A nanobody against a Rickettsiales DnaJ, mutant by mutant

The starting design was a 122-residue nanobody that sat across a largely helical face of the molecular chaperone DnaJ from a Rickettsiales bacterium. All structures and binding outcomes here were computed, with no experimental affinity measurement behind them.

Target sequence: MNFLANIFFKHNSAKKQNTKLSRKDALEILGLQEGATKEQIMDSYQKLMKKNHPDLGGSDWITKKLNEARDILLG

Starting nanobody: QVQLQESGGGLVQAGGSLRLSCAASGTIGRPNIMGWYRQAPGKEREFVATIGRGGSTSYADSVKGRFTISRDNAKNTVYLQMNSLKPEDTAVYYCAVLVRSITDPVLLYEYWGQGTQVTVSS

Folding the sequences together gives this model.
Amino acid sequence: MNFLANIFFKHNSAKKQNTKLSRKDALEILGLQEGATKEQIMDSYQKLMKKNHPDLGGSDWITKKLNEARDILLG
Amino acid sequence: QVQLQESGGGLVQAGGSLRLSCAASGTIGRPNIMGWYRQAPGKEREFVATIGRGGSTSYADSVKGRFTISRDNAKNTVYLQMNSLKPEDTAVYYCAVLVRSITDPVLLYEYWGQGTQVTVSS
């Protein structure tokens, strides 16, 4: 997972704004409650990414929000 | 199905203020995240502000201290109060919402408005 985090840091180059989700918003995006374990966070993130990936009819905006939420909660 | 209607854009002198509104209709329940993005001519769309269901907010550095996002949960409406406007704030402003599917909790939907023009003159 460090590889994906490094890619996202690099890929956020042209329109870098300090977008900061709160921890509460990140949990809501992942469908989790306060106190979720790292395993639960990764499990939810993976399920949501599988369902909402642009190649499967999802969108880049949604996947960026999922990545932001994961980074906030695991960072 | 969610539909978004933006309003409140216009022409204003630098230093002035505008308040944008975006009403979401057709939504069952409250959107998870509501927000504002903007796009100036020849530039990519950029983040301005978001507000979560519980009221937590996030802002781009370029607008902190000048813009305030708020939401009226009863009306499913998000607002952007823009003070101390600068010519650099000139853009089409888009409302966006993120909604979780009621029938499939791992499915998310995004909805975008048509945009409202904000023009700040010197």

Numbering runs sequentially along each chain, without an antibody scheme. In CDR1, Ile33 lay against target Asp25 and Ile29, and in CDR2, Ser56 hydrogen-bonded to target Ser22 and Asp25. CDR3 reached from target Glu28 to Lys51 and Asn52, and joined framework Tyr37 and Trp112 around target Trp61. Each mutant was made from the best design so far, called the reference.

The first mutant combined p.Asn32Asp and p.Ile33Thr in CDR1, and computed binding went down. Asn32 had grazed target Glu28, while Ile33 had packed on target Asp25 and Ile29. The mutant could not be placed reliably, but an added negative charge beside an acidic patch and a smaller, more polar neighbour were both plausible costs.

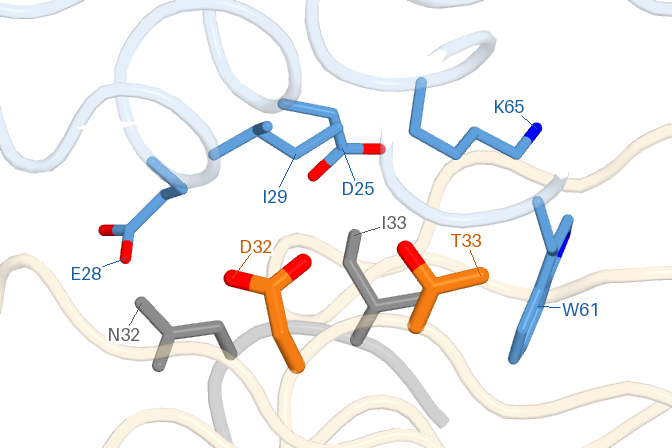
Mutations p.Asn32Asp and p.Ile33Thr with target Asp25, Glu28 and Ile29; old side chains are gray, new ones orange and target residues blue. Dashes in these pictures mark polar contacts in a single prediction; the text follows the consensus of the predictions, so the two can differ.

With p.Leu98Arg and p.Arg100Tyr in CDR3, predicted affinity fell sharply. Leu98 had rested on target Ile29 and Trp61, and Arg100 had hydrogen-bonded to the backbone of target Glu28 and Ile29. No dependable pose emerged. Charge at a hydrophobic contact, or the loss of arginine's hydrogen-bond donors, could have been responsible.

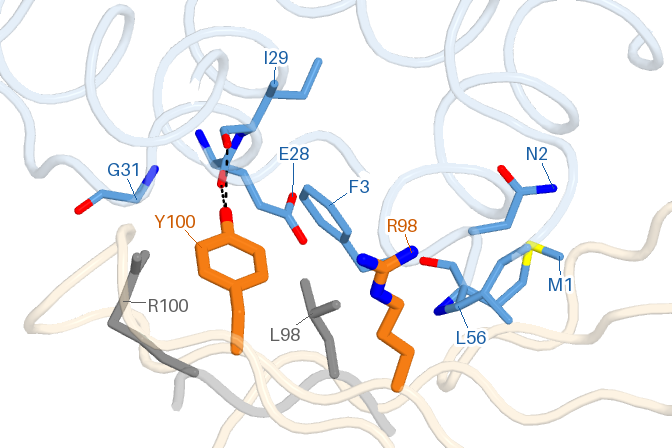
Mutations p.Leu98Arg and p.Arg100Tyr with target Glu28, Ile29 and Gly31.

The CDR2 pair p.Gly52Phe and p.Gly54Leu was predicted to be beneficial. Both glycines had scarcely reached the target. Phe52 now packed on target Leu21, Asp25, Ile29 and Lys65, while Leu54 lay on target Lys24 and Asp25 and bonded to Asp25 through its backbone. Some contacts elsewhere were exchanged, but the added side chains probably buried more surface. This mutant became the reference.

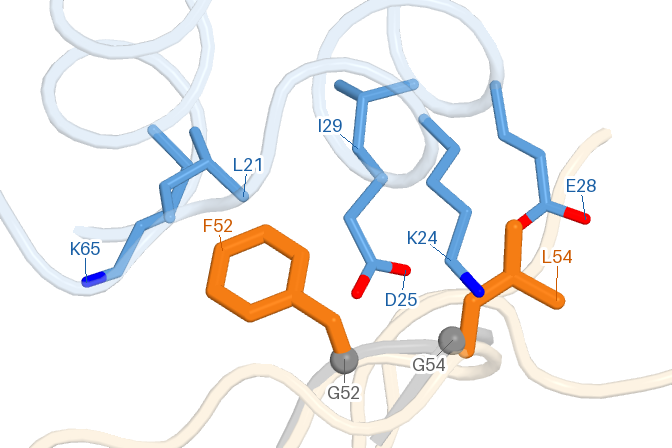
Mutations p.Gly52Phe and p.Gly54Leu with target Leu21, Lys24, Asp25, Ile29 and Lys65, the old binder laid onto the new pose.

Next came p.Ser56Leu with p.Arg100Phe, and predicted affinity was much lower. Ser56 had hydrogen-bonded to target Ser22 and Asp25, and Arg100 to the target backbone. Neither hydrophobic replacement could donate a side-chain hydrogen bond, which may explain why no convincing pose was found.

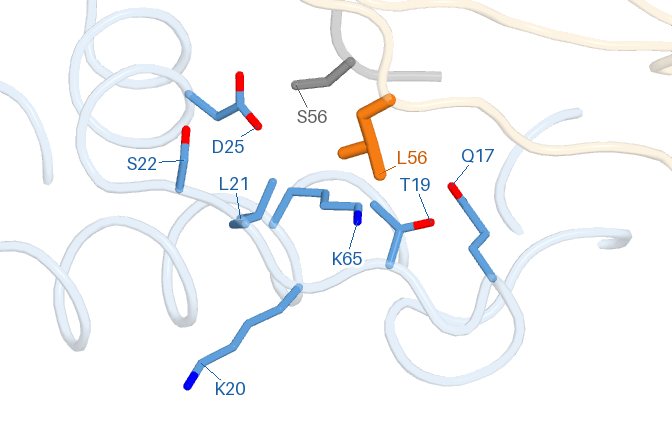
Mutation p.Ser56Leu with target Leu21, Ser22 and Asp25.

For p.Asn32Trp with p.Ser56Tyr, computed binding went down steeply. Asn32 had been packing on target Ile29, and Ser56 had sat within its network around target Ser22 and Asp25. Two large rings may have crowded the interface, but the mutant's placement was too uncertain to blame either.

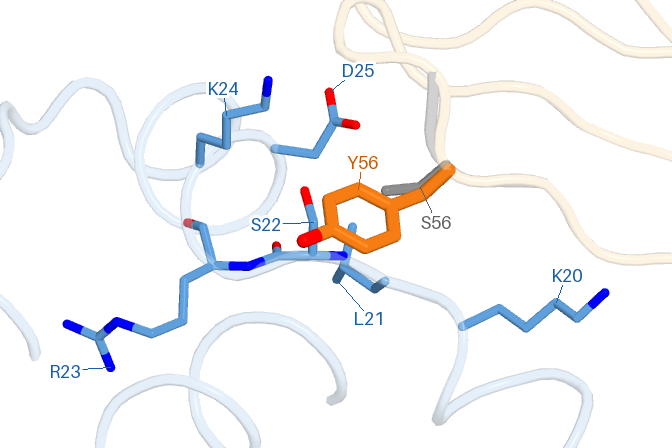
Mutation p.Ser56Tyr with target Leu21, Ser22 and Asp25, the mutant laid onto the earlier design's pose.

Combining p.Leu54Arg and p.Tyr59Gly in CDR2 was predicted to be deleterious. Arg54 kept leucine's contacts with target Lys24 and Asp25. Tyr59 had had no stable partner, and Gly59 only brushed target Asn18. The contacts did not explain the decline, although glycine might have loosened the nanobody's own structure.

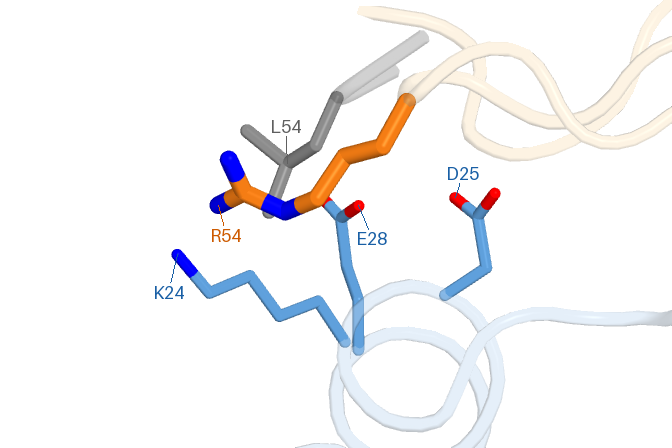
Mutation p.Leu54Arg with target Lys24, Asp25 and Glu28.

With p.Asn32Leu in CDR1 and p.Leu107Gln in CDR3, predicted affinity rose. Position 32 switched its packing from target Ile29 to Glu28. Where Leu107 had only skimmed the surface, Gln107 packed on target Lys51 and hydrogen-bonded to target Asn52, a natural partner for an amide. Framework Tyr37 also gained a hydrogen bond to target Trp61. Either mutation could have helped, and both entered the reference.

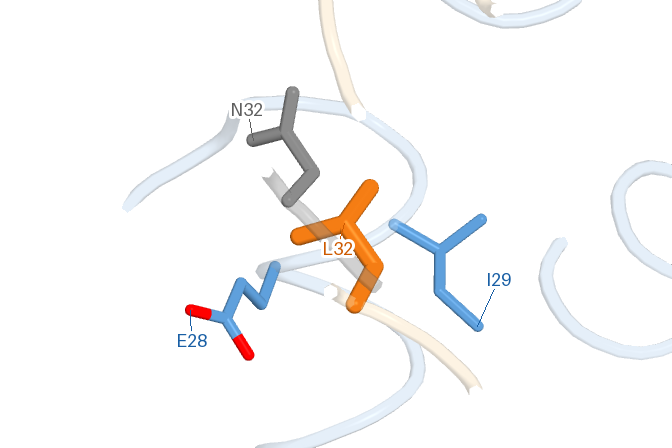
Mutation p.Asn32Leu with target Glu28 and Ile29.

The reversions p.Phe52Gly and p.Leu54Gly were predicted to be roughly neutral. Their packing on target Leu21, Lys24, Asp25 and Ile29 dwindled to faint contact with Asp25. However, the pose shifted, bringing Leu32 onto target Ile29 and Leu98 onto target Lys65, which perhaps compensated. The value of the two large side chains thus seemed to depend on the rest of the nanobody. The reference kept them.

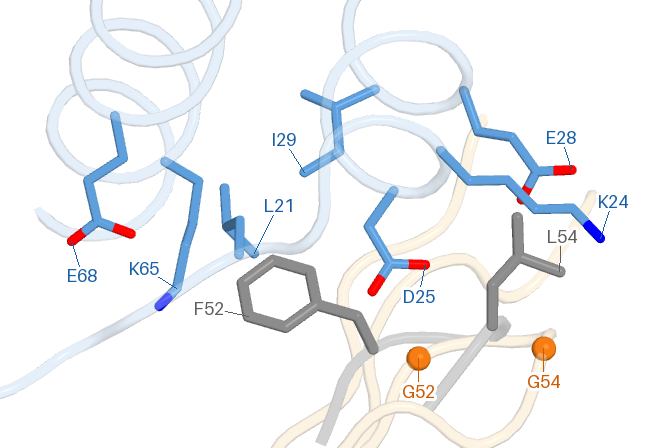
Mutations p.Phe52Gly and p.Leu54Gly with target Leu21, Lys24, Asp25 and Ile29.

Pairing p.Arg30His in CDR1 with p.Arg100Gln made predicted affinity far lower. Neither new residue held a lasting contact. Arg30 had merely grazed target Glu28, so losing Arg100's bonds to the backbone of target Glu28 and Ile29 was the likelier cause. Those residues lie near a helix end, where exposed carbonyls suit a long, positively charged donor. Glutamine is shorter and uncharged.

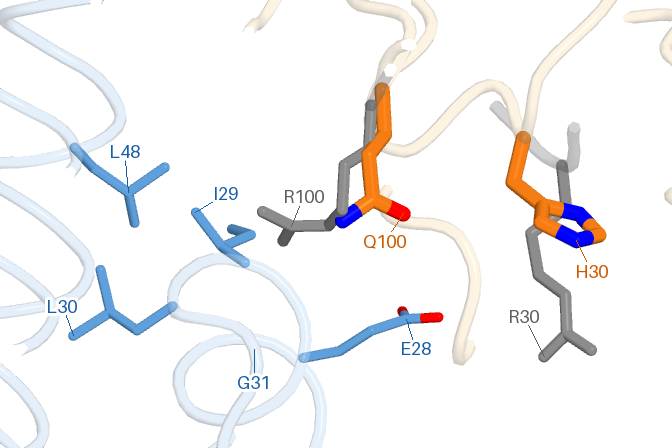
Mutations p.Arg30His and p.Arg100Gln with target Glu28, Ile29 and Gly31.

The mutant carrying p.Thr50Ala in CDR2 and p.Arg100Pro was predicted to be strongly deleterious. Thr50 had had only a glancing contact with target Lys65. Proline could not supply Arg100's hydrogen bonds and would also restrict the CDR3 backbone, though without a trustworthy pose this remained an inference.

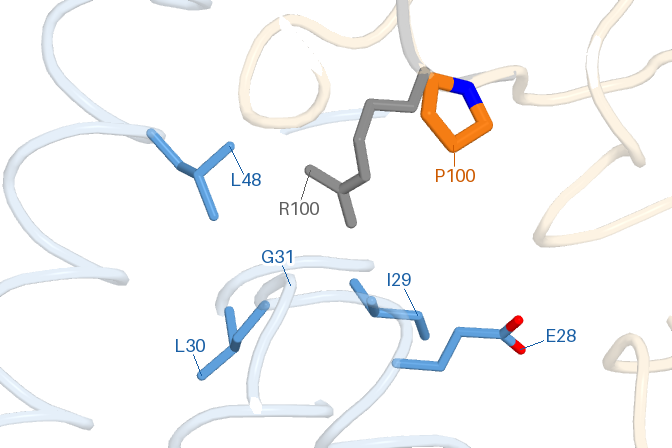
Mutation p.Arg100Pro with target Glu28, Ile29 and Gly31, the mutant laid onto the earlier design's pose.

After p.Phe52Leu and p.Leu54Asn, computed binding went down markedly. Leu52 still met target Leu21 and Asp25 but missed Ile29, and Asn54 hydrogen-bonded to target Asp25 without leucine's packing. Neighbouring Gly55 and Ser56 lost backbone bonds to the target as well. Since two glycines had been tolerated, size alone was no explanation; these side chains may have seated the loop poorly.

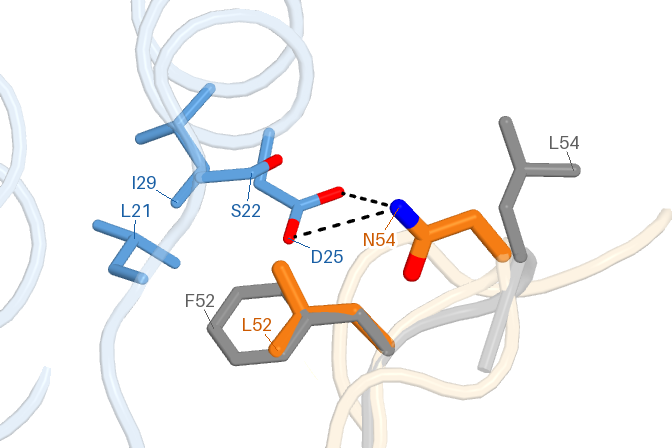
Mutations p.Phe52Leu and p.Leu54Asn with target Leu21, Asp25 and Ile29, the old binder laid onto the new pose.

Introducing p.Phe52Arg together with p.Asp104Gly in CDR3 made predicted affinity fall a long way. Arg52 kept target Leu21 and Asp25 but lost Ile29, and Gly104 gave up the salt bridge to target Lys51. The pose moved, and Arg53 and Leu54 shed contacts with target Glu28 and Asp25. Both ends of the interface had been disturbed, so the cost could not be assigned to one mutation.

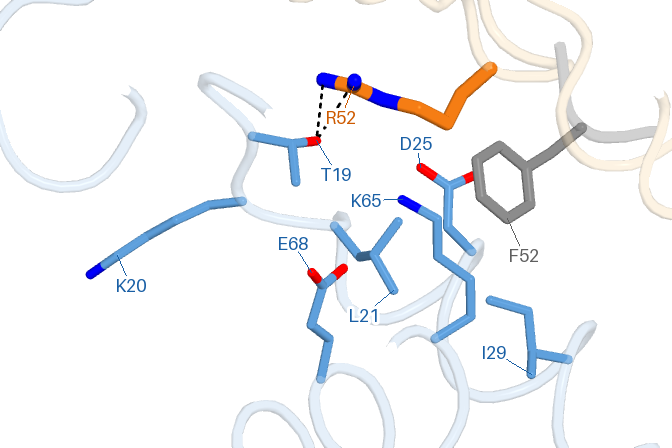
Mutation p.Phe52Arg with target Leu21, Asp25 and Ile29.

For p.Phe52Trp with p.Tyr59Ser, predicted affinity was higher. Trp52 covered target Leu21, Asp25 and Ile29 and also reached Lys65, which Phe52 no longer touched in the reference. Leu32 gained target Ile29, and Leu98 gained target Lys65. Position 59 made no steady contact before or after, so the broader ring was the likelier contributor, although it was not tested alone. Both mutations were carried forward.

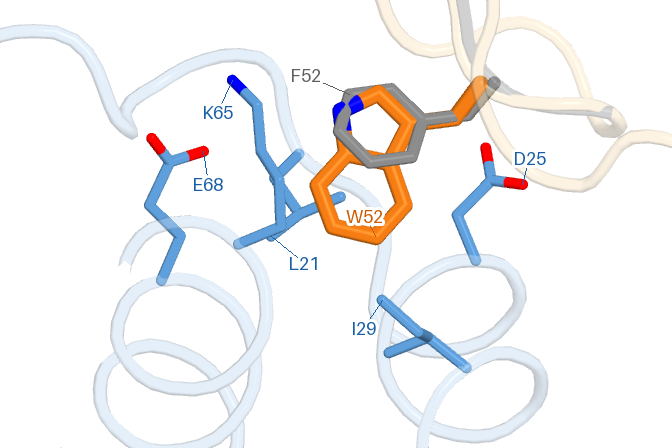
Mutation p.Phe52Trp with target Leu21, Asp25, Ile29 and Lys65.

The CDR3 mutations p.Val106Tyr and p.Tyr109Trp left computed binding about the same. Tyr106 traded valine's packing on target Lys51 for Lys47 and Leu48, keeping the backbone bond to target Asn52. Trp109, like the tyrosine, hardly reached target Ile62. The extra bulk apparently just relocated contact, and the reference stood.

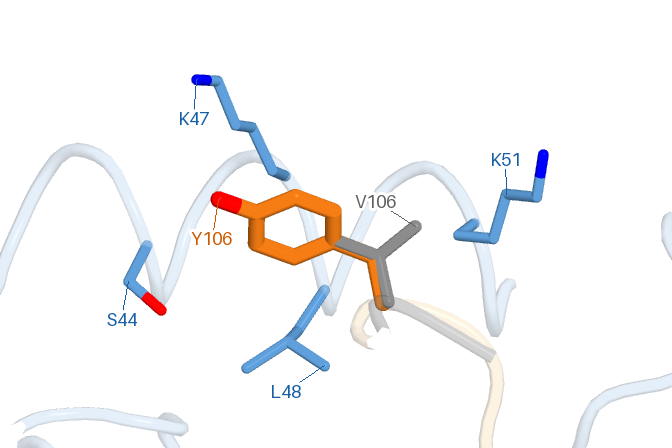
Mutation p.Val106Tyr with target Lys47, Leu48 and Lys51.

With p.Arg53Lys and p.Leu54Gln in CDR2, predicted affinity was essentially unchanged. Lys53 preserved arginine's salt bridge to target Glu28. Gln54 kept leucine's contacts and added packing and a hydrogen bond with target Glu28, while Leu98 lost target Lys65. An exposed hydrogen bond often gains little because it replaces one to water. Neither mutation was retained.

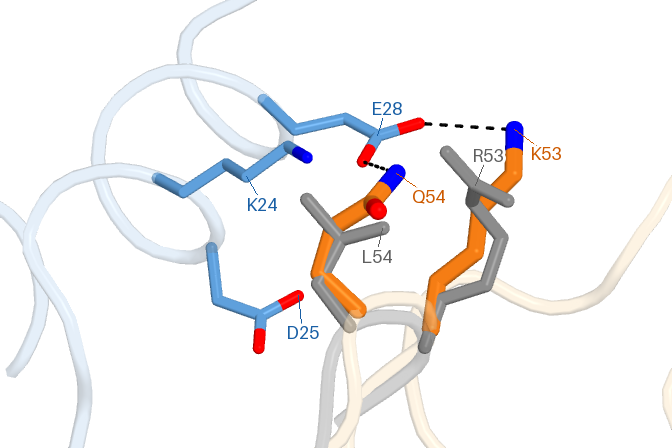
Mutations p.Arg53Lys and p.Leu54Gln with target Lys24, Asp25 and Glu28.

The combination of p.Ser56Tyr and p.Gln107Val was predicted to be about neutral. Tyr56 gave up serine's side-chain hydrogen bonds but packed on target Ser22, Asp25 and Ile72. Val107 stayed on target Lys51 without bonding to Asn52, and Trp52 exchanged target Leu21 and Lys65 for Ala26 and Glu68. New packing may have offset the lost bonds. Tyr56 was therefore tolerable here, suggesting that its earlier result involved Trp32 or the different background. The reference was unchanged.

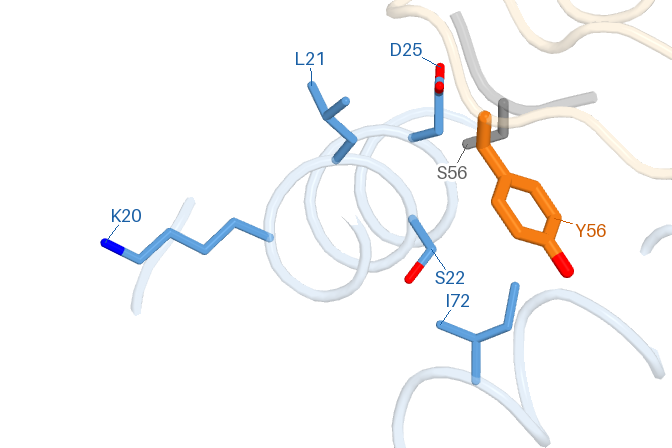
Mutation p.Ser56Tyr with target Ser22, Asp25 and Ile72.

When p.Arg100Tyr was paired with p.Leu108His, predicted affinity fell heavily. Arg100 had bonded to the target backbone, and Leu108 had nestled among target Leu48, Asn52, Ile62 and Leu66. No reliable pose was obtained. A polar ring probably suited that mostly hydrophobic pocket poorly, but losing the arginine might have been enough.

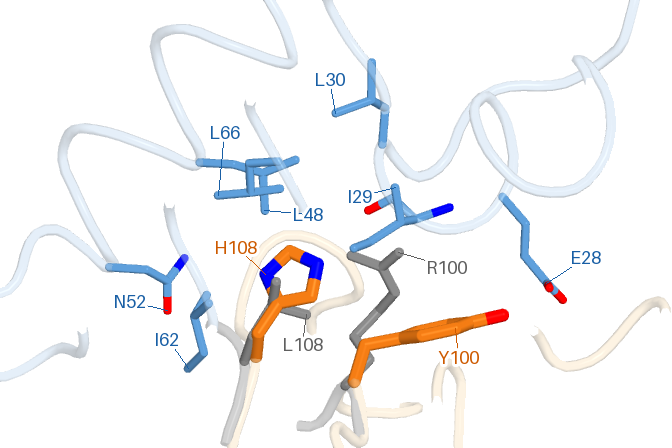
Mutations p.Arg100Tyr and p.Leu108His with target Glu28, Ile29, Leu48, Ile62 and Leu66, the mutant laid onto the earlier design's pose.

The best design overall carried p.Asn32Leu, p.Gly52Trp, p.Gly54Leu, p.Tyr59Ser and p.Leu107Gln. Its predicted affinity was far higher than that of the start, and its interface was modelled with confidence.

Final nanobody: QVQLQESGGGLVQAGGSLRLSCAASGTIGRPLIMGWYRQAPGKEREFVATIWRLGSTSSADSVKGRFTISRDNAKNTVYLQMNSLKPEDTAVYYCAVLVRSITDPVQLYEYWGQGTQVTVSS

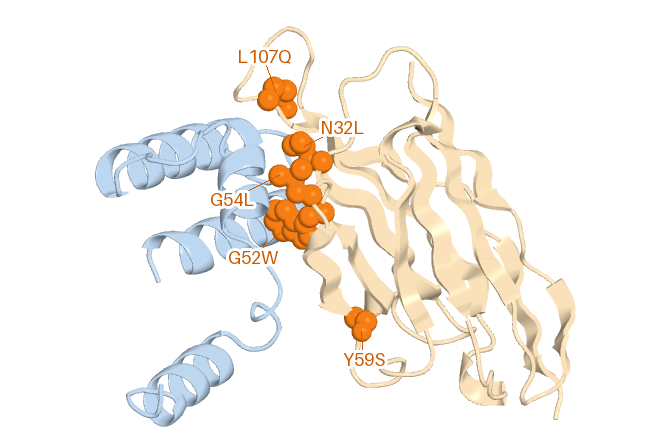
The whole final complex, with the target pale blue, the binder pale orange and the side chains that differ from the start as orange spheres.

The predictions favored arginine at binder position 100, facing the backbone of target Glu28 and Ile29. Every mutant that replaced it fared far worse, although each carried a second mutation. In CDR2 they favored a broad aromatic at 52, with tryptophan in the best design, over target Leu21, Asp25, Ile29 and Lys65. Around it, they accepted a positive residue at 53 for target Glu28, leucine or glutamine at 54, and serine or, in one setting, tyrosine at 56.

Elsewhere, the favored design placed Leu32 on target Glu28 and Ile29, surrounded target Trp61 with Ile33, Tyr37, Leu98 and Glu110, and set Leu108 in the hydrophobic pocket. Asp104 paired with target Lys51 and Gln107 with target Asn52, though valine at 107 was tolerated. The predictions argued against replacing Arg100 and, less certainly because mutations came in pairs, against leucine or arginine at 52, aspartate or tryptophan at 32, and charged or polar side chains at 33, 98 and 108.